# Mutating a minibinder against Cse2/CasB

The target was the type I-E CRISPR-associated protein Cse2/CasB from Pseudomonas fluorescens.

Target sequence: MQTSAPKYSSSFAERFVSAVISKCETDTGTAAKLRRAIRSSQEHQAWDFLAKFGIDLEDDYARIQALTVAGAIARSRTMRGAKVNGSMMLGKALAESFDDGVNSNGAIARLRRLVACDTLAEVSTNLRYLLPLIDSRCDQRLDYVRLMHQLRNFPSNPQRIKRQWAMEFYGHPIYETTGEGL

Starting binder sequence: MDKLDKGLEIHVEIDDDGKPVKVIVKNLDEDDDEELREFLKYAYLDKSDSEIDVIFKRIKEKNK

Modelled complex:
């Protein structure tokens, strides 16, 4: 049963994340391709899925953002069998992946490496390794829509996004505004 | 055989100091060597490249 939509439609990030979750549930071959596509040498394995969804493969930012999120979803053990996006914020998940939480030197070191990134490509590379670490330790499903919004906004306002991750880590997140216009 | 359809999976157990104590890898193939090596360098913040190489070789041996 479908209810009427409110006055505005789902964001691009919501539609993309939903499409990835659905495809990973229904098509194990595509899920495997998305997992492999995180590697630059295997990126082409995701191109038909991304292009069919409407990702401009000539736009480096859009392509990197989509590959990062799709690969993360496809690789996530907590997202296996999932029908919907999770609610766990990245910075909070990082803190909760360590027994001492925000007081863990290991957690703090990894937050510092993430916020030291200057470019979207550096963020994507960091998340490629940070997300499996979190996935092995945190049993809650990440909010990949929030992450997608953050990655889409990072090139234009990296310091704001970094502050969001730091505040998530320390337990004081900022409510996310609609970032589609950035 | 469709081993290549599954893609690399990594699971990490971390101690109280944030250091990995066990890394379990599934679906590793030869094309994954660079990615696994870089993950290990990321995960083991205080280890030298030679120590990472030892860990990497041990994982490769267990996954044959």
């Amino acid at each position: 049963m479908q209810t009427s939509a409110p006055k505005y439609s789902s964001s691009f990030a919501e539609r993309f994340v939903s499409a990835v979750i659905s495809k990973c549930e229904t098509d194990t071959g595509t899920a495997a391709k998305l997992r492999r596509a995180i590697r630059s040498s295997q990126e082409h394995q995701a191109w038909d899925f991304l292009a069919k969804f409407g990702i401009d493969l000539e736009d480096d930012y859009a392509r990197i953002q989509a590959l990062t999120v799709a690969g993360a979803i496809a690789r996530s053990r907590t997202m296996r069998g999932a029908k919907v996006n999770g609610s766990m914020m990245l910075g909070k998940a990082l803190a909760e992946s360590f027994d001492d939480g925000v007081n863990s030197n290991g957690a703090i070191a990894r937050l510092r490496r993430l916020v030291a990134c200057d470019t979207l490509a550096e963020v994507s590379t960091n998340l490629r390794y940070l997300l499996p670490l979190i996935d092995s330790r945190c049993d809650q499903r990440l909010d990949y829509v929030r992450l997608m919004h953050q990655l889409r906004n990072f090139p234009s306002n990296p310091q704001r996004i970094k502050r969001q991750w730091a505040m998530e880590f320390y337990g004081h997140p900022i409510y996310e505004t609609t970032g589609e216009g950035l | 055989m469709d081993k290549l359809d599954k893609g690399l999976e990594i699971h990490v157990e971390i101690d109280d100091d944030g250091k990995p104590v066990k890394v379990i890898v599934k679906n590793l193939d030869e094309d994954d060597d660079e990615e696994l090596r870089e993950f290990l360098k990321y995960a083991y913040l205080d280890k030298s490249d030679s120590e990472i190489d030892v860990i990497f070789k041990r994982i490769k041996e267990k996954n044959k």

However plausible they seem, the structures and binding effects reported here were all computed, not measured.

## Design 1: Lys6Arg, Glu35Asp, Phe39Tyr

My reading of the prediction was that arginine in place of Lys6, aspartate in place of Glu35 and tyrosine in place of Phe39 weakened binding. In the starting binder, Lys6 made a backbone hydrogen bond to target Arg35. On the binder's first helix, Glu35 formed salt bridges with target Arg39 and Arg75, while Phe39 lay against target Tyr129 and Pro132.

The mutant could not be placed reliably on the target. Aspartate's shorter reach or tyrosine's extra hydroxyl may have been responsible, but their effects could not be separated. The starting design remained the incumbent.

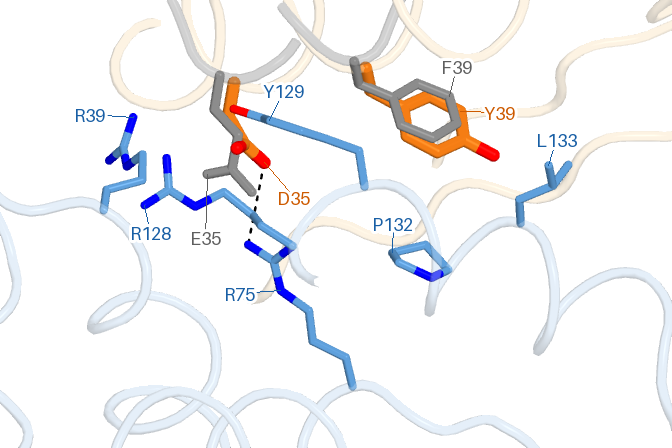
Glu35Asp and Phe39Tyr, with old side chains in gray, new ones in orange, and target residues including Arg39, Arg75, Tyr129 and Pro132 in blue. Here and below, any dashes link polar atoms that lie close in one sampled model; the discussion ignores those that don't recur across predictions.

## Design 2: Asp17Ile, Gly18Trp

Isoleucine in place of Asp17 and tryptophan in place of Gly18 made for a worse predicted binder. Both original loop residues grazed target Gly106, and Gly18 also brushed target Phe98 and Arg110. No trustworthy binding geometry emerged afterward. Two bulky side chains may have crowded the loop, or it may have needed the backbone angles that glycine allows. Neither mutation was kept.

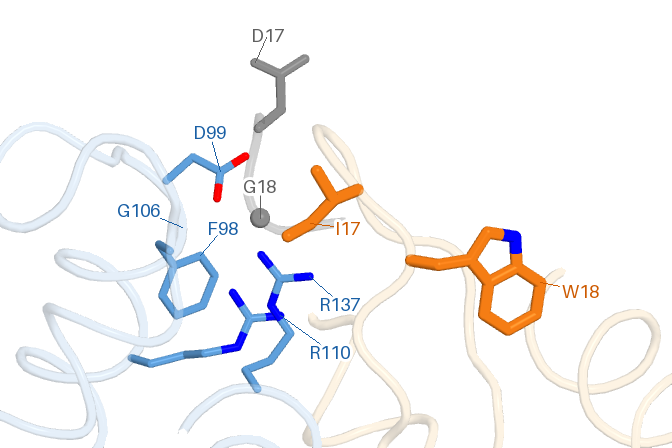
Gly18Trp and Asp17Ile laid onto the earlier design's pose, near target Phe98, Gly106 and Arg110.

## Design 3: Gly7Pro, Ile14Met

With proline in place of Gly7 and methionine in place of Ile14, predicted binding was greatly enhanced. Gly7, in a binder loop, had only skimmed target Arg35 and Arg36, whereas proline rested against Arg35. On the first strand, Met14 kept isoleucine's packing with target Phe98, Leu133 and Arg137.

The backbone hydrogen bond to target Arg137 passed from binder position 14 to Val12, which gave up its bond to target Ser136. Binder Leu4 also lost a backbone bond to target Arg36, and binder Glu35 stopped packing against target Arg39. Proline may have stiffened the loop, and flexible, unbranched methionine may have let the strand settle better. The pair shared the credit, and this design became the incumbent.

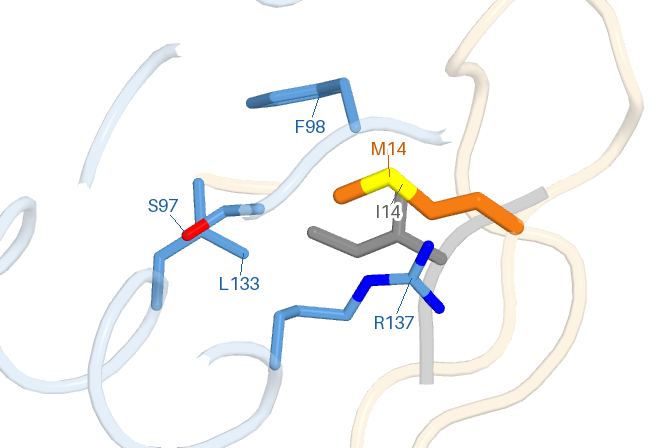
Ile14Met beside target Ser97, Phe98, Leu133 and Arg137.

## Design 4: Pro7Ala, Met14Ile

The prediction was that alanine in place of Pro7 and isoleucine in place of Met14 sharply weakened binding. Alanine still leaned on target Arg35. Isoleucine kept target Phe98 and Arg137 but lost Leu133, and a new hydrogen bond from binder His11 to the backbone of target Ser136 did not compensate.

The loss supported the value of Pro7 and Met14 without showing which mattered more. Isoleucine had reached target Leu133 in the starting design, so side-chain length alone was an unlikely explanation. The incumbent stood.

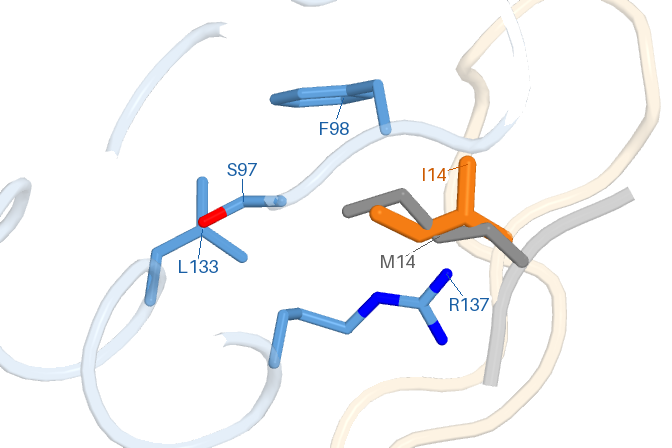
Met14Ile with target Phe98, Leu133 and Arg137.

## Design 5: Ile10Tyr, Asp16Lys

Tyrosine in place of Ile10 and lysine in place of Asp16 made the design bind better, as modelled. Ile10, on the first strand, had made only glancing contact with target Ser136. Tyrosine packed against target Pro132, and aromatic rings often pair well with proline. Binder Val12 also gained packing with target Ser136, as did binder Tyr42 with target Leu133.

Loop position 16 merely brushed target Asp100 before and after, although a positive charge could have suited that acidic neighbor. The contacts pointed toward tyrosine without isolating it. Both mutations entered the incumbent.

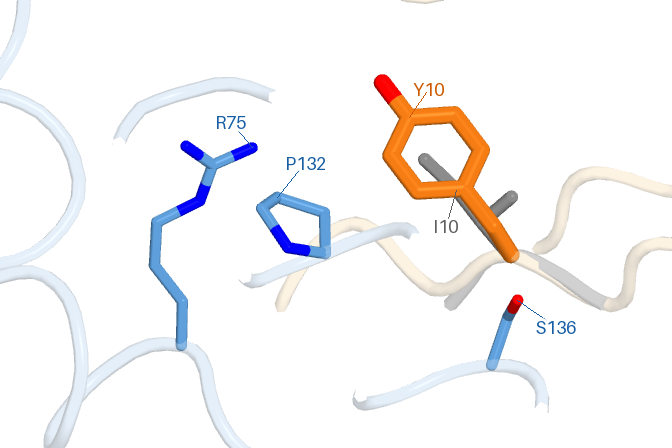
Ile10Tyr near target Arg75, Pro132 and Ser136.

## Design 6: Met14Leu, Tyr42Phe

With leucine in place of Met14 and phenylalanine in place of Tyr42, computed binding was reduced. Leucine held on to target Phe98 and Arg137 but missed Leu133. On the binder's helix, Phe42 retained tyrosine's backbone hydrogen bond to target Arg110 and its packing with target Arg110, Tyr129, Leu130 and Leu133, adding Arg113. That made leucine my main suspect, though the missing hydroxyl could also have mattered. Both mutations were dropped.

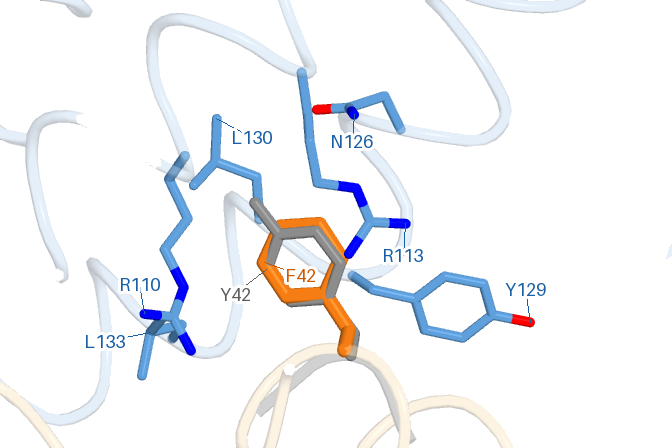
Tyr42Phe among target Arg110, Arg113, Tyr129, Leu130 and Leu133.

## Design 7: Pro7Ala, Phe39Ala, Leu45Met

I took from the prediction that alanine in place of both Pro7 and Phe39, with methionine in place of Leu45, weakened binding severely. Ala7 still met target Arg35. Ala39 touched target Tyr129, but the ring's packing with target Pro132 and Leu133 was gone. In the loop after the helix, Met45 added target Ala109 to leucine's partners, Arg110 and Arg113.

Binder Val12 also lost its packing with target Ser136 and its backbone bond to target Arg137. Removing a large hydrophobic ring, a rigid proline or both may have loosened the strand too. The incumbent was unchanged.

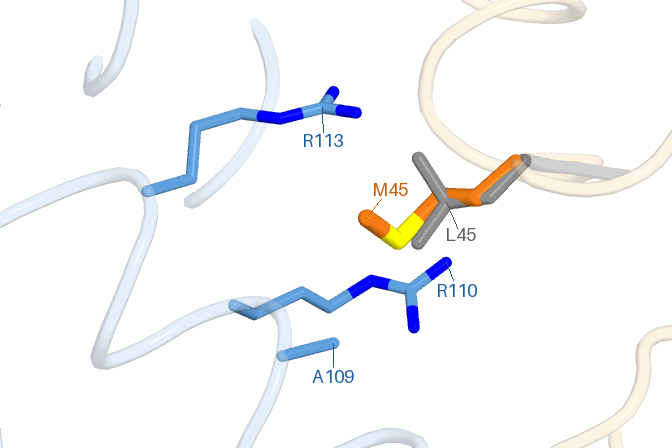
Leu45Met beside target Ala109, Arg110 and Arg113.

## Design 8: Met14Leu, Asp31Ala

Leucine in place of Met14 and alanine in place of Asp31 gave a design expected to bind worse. Leucine again missed target Leu133. In the first helix, Asp31 had made a backbone hydrogen bond to target Arg39, which alanine hardly reached. Binder Glu35 gained a salt bridge with target Arg39 and lost one with target Arg128. A second setback involving Leu14 strengthened the case for methionine, though leucine again had company. The incumbent stayed.

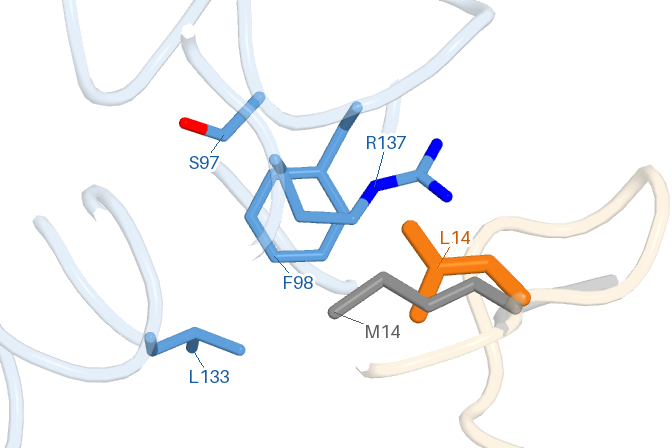
Met14Leu with target Phe98, Leu133 and Arg137.

## Design 9: Leu8Asp, Met14Tyr

With aspartate in place of Leu8 and tyrosine in place of Met14, predicted binding fell steeply. Leu8, in a loop, had no consistent target partner, while Met14 had nestled against target Phe98, Leu133 and Arg137. The mutant's placement was too uncertain to read contacts from. A rigid ring may not have fitted where methionine did, or the new charge may have disturbed the binder's own fold. Neither mutation was carried forward.

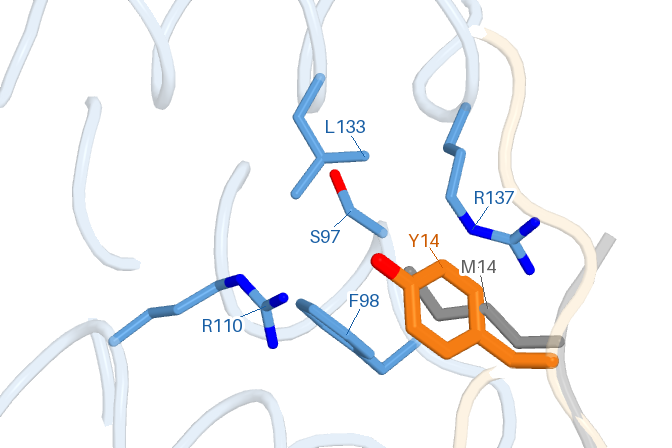
Met14Tyr near target Phe98, Arg110, Leu133 and Arg137.

## Design 10: Asp31Tyr, Tyr42Leu

The computed verdict was that tyrosine in place of Asp31 and leucine in place of Tyr42 greatly weakened binding. Asp31 had hydrogen-bonded to target Arg39, and Tyr42 had spanned target Arg110, Tyr129, Leu130 and Leu133. No dependable complex emerged for the mutant. Since phenylalanine had preserved those contacts, position 42 plausibly needed a broad aromatic face, though losing an acid near target Arg39 may also have hurt. The incumbent held.

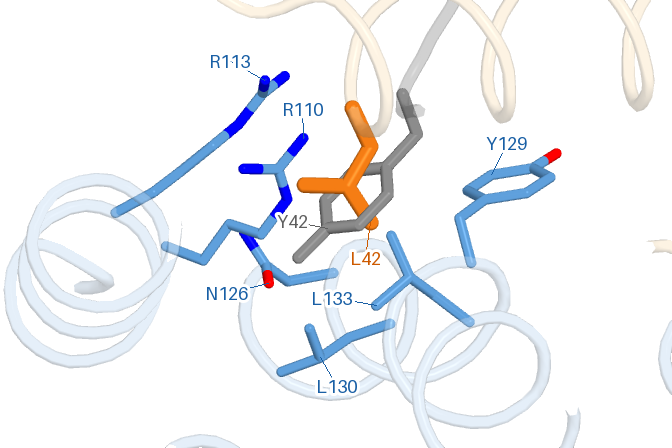
Tyr42Leu among target Arg110, Tyr129, Leu130 and Leu133.

## Design 11: Lys6Arg, Leu8Lys, Gly18Asn

Arginine in place of Lys6, lysine in place of Leu8 and asparagine in place of Gly18 made modelled binding worse. Position 6 lost its faint contact with target Arg35, and position 8 still had no stable partner. Asn18 packed against target Phe98, Asp99 and Ser104 and hydrogen-bonded to target Asp100 and the Asp99 backbone. Binder Glu9 gained packing with target Arg80, while binder Glu35 lost its salt bridge to target Arg128.

The new contacts did not explain the decline. Possible costs included losing glycine's flexibility and bringing more positive charge to an arginine-rich surface. The design was set aside.

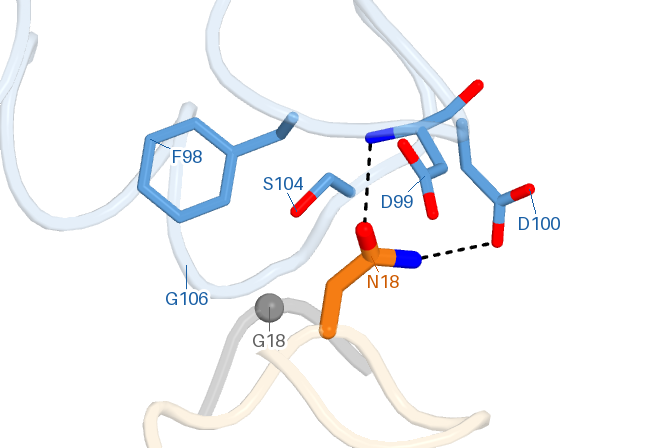
Gly18Asn with target Phe98, Asp99, Asp100 and Ser104.

## Design 12: Leu4His, Lys16Glu

With histidine in place of Leu4 and glutamate in place of Lys16, predicted binding was roughly maintained. Leu4, in the opening loop, had packed against target Ala32 and Arg36 and made a backbone hydrogen bond to target Arg35. Histidine made no lasting contact. Glu16 grazed target Asp100 just as lysine had.

Unless their effects cancelled, neither position contributed much, which again suggested Tyr10 as the useful mutation in design 5. The incumbent kept Leu4 and Lys16.

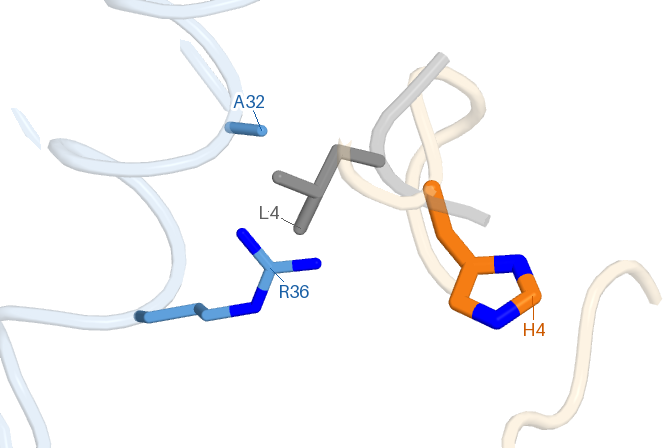
Leu4His near target Ala32 and Arg36.

## Design 13: Glu13Pro, Asp17Phe, Leu45Lys

Going by the prediction, proline in place of Glu13, phenylalanine in place of Asp17 and lysine in place of Leu45 weakened binding drastically. Position 13 exchanged a light touch on target Arg137 for one on Arg110, and position 17 lost a backbone-to-backbone hydrogen bond with target Gly106. Lys45 formed a salt bridge with target Glu122, replacing leucine's packing against target Arg110 and Arg113.

Binder Pro7 moved from target Arg35 to Arg75, and binder Val12 came off target Ser136, suggesting that the whole binder had shifted. Proline, lacking a backbone NH, may also have distorted the strand. The incumbent remained.

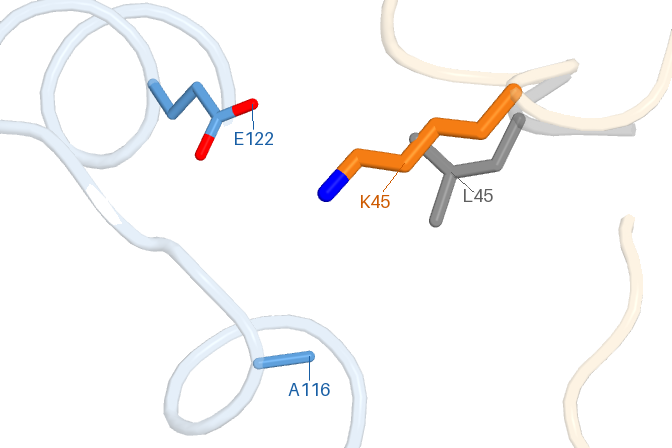
Leu45Lys near target Ala116 and Glu122, with the old binder laid onto the new pose.

## Design 14: Asp5Ser, Phe39Glu, Ala43Thr

Serine in place of Asp5, glutamate in place of Phe39 and threonine in place of Ala43 produced a far worse predicted binder. Asp5, in the opening loop, had skimmed target Thr28 and Arg35. On the helix, Phe39 had covered target Pro132 and Leu133, and Ala43 had made a backbone hydrogen bond to target Arg110. The mutant found no convincing position. I suspected Glu39 most, because burying a charge against nonpolar side chains is costly. All three mutations were discarded.

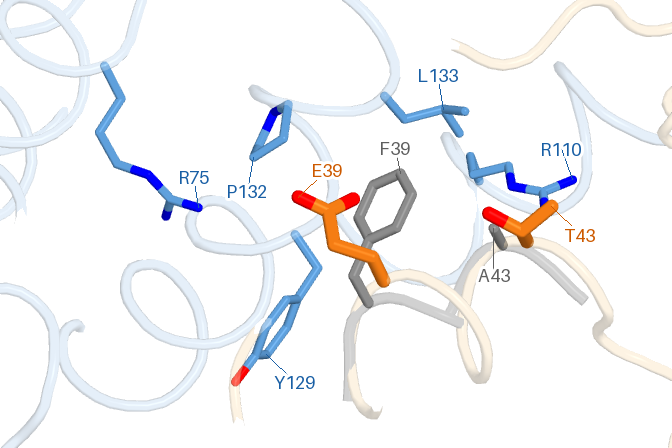
Phe39Glu and Ala43Thr laid onto the earlier design's pose, with target Arg110, Tyr129, Pro132 and Leu133.

## Design 15: His11Lys, Glu13Asp, Ala43Val

With lysine in place of His11, aspartate in place of Glu13 and valine in place of Ala43, computed binding was enhanced. Strand positions 11 and 13 still only brushed target Ser136 and Arg137, respectively, and Val43 kept the backbone bond to target Arg110. The one gain was binder Phe39 packing against target Tyr129. Valine, a helical turn away, may have nudged that ring, but the contacts did not settle the cause. This design became the incumbent.

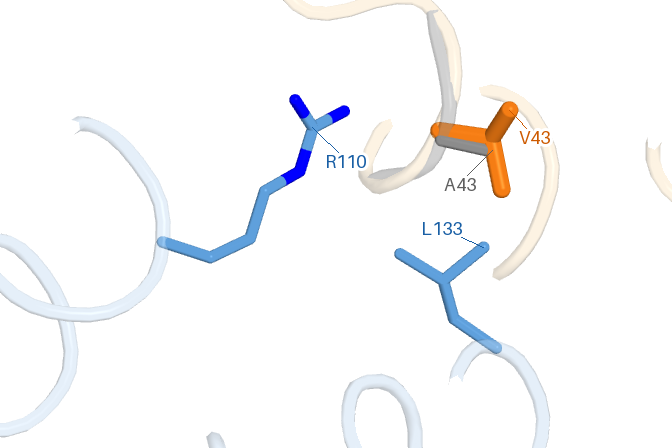
Ala43Val beside target Arg110 and Leu133.

## Design 16: Lys19Asn, Asp33Phe

My reading was that asparagine in place of Lys19 and phenylalanine in place of Asp33 left predicted binding essentially unchanged. Neither loop position 19 nor helix position 33 engaged the target consistently before or after, which fitted the result. The incumbent was retained.

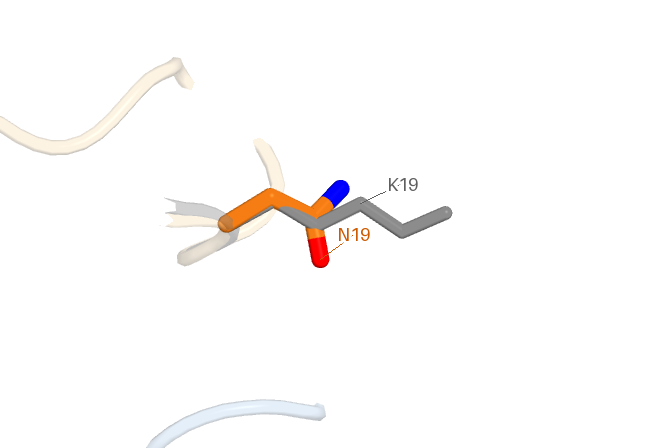
Lys19Asn, with no target residue close enough to be drawn.

## The best design and what the predictions favored

Design 15 was the best overall, with far better predicted binding than the start. It carried Pro7, Tyr10, Lys11, Asp13, Met14, Lys16 and Val43 as its mutations.

Final binder sequence: MDKLDKPLEYKVDMDKDGKPVKVIVKNLDEDDDEELREFLKYVYLDKSDSEIDVIFKRIKEKNK

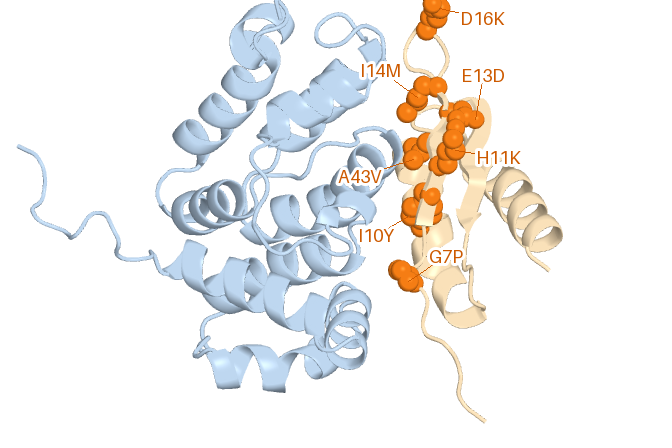
The whole final complex, with the target in pale blue, the binder in pale orange and side chains that differ from the start as orange spheres.

The predictions favored hydrophobic cover for target Phe98, Tyr129, Leu130, Pro132 and Leu133. The binder supplied it with aromatic rings at positions 10, 39 and 42, valine at 12 and flexible methionine at 14. At the edges, binder Pro7 rested against target Arg35, and binder Leu45 against target Arg110 and Arg113. Acids at binder positions 5, 9, 32 and 35 paired with the surrounding target arginines, while positions 5, 12, 31, 42 and 43 took part in backbone hydrogen bonds.

Predicted binding suffered in designs that swapped binder Met14 for a branched or aromatic residue, removed the ring at 39 or 42, replaced Pro7 or Gly18, or put proline in the first strand. Because mutations always came in groups, each of these warnings was an inference. Overall, the predictions favored a well-fitted hydrophobic center with an acidic rim, and extra peripheral contacts did not make up for disturbing either.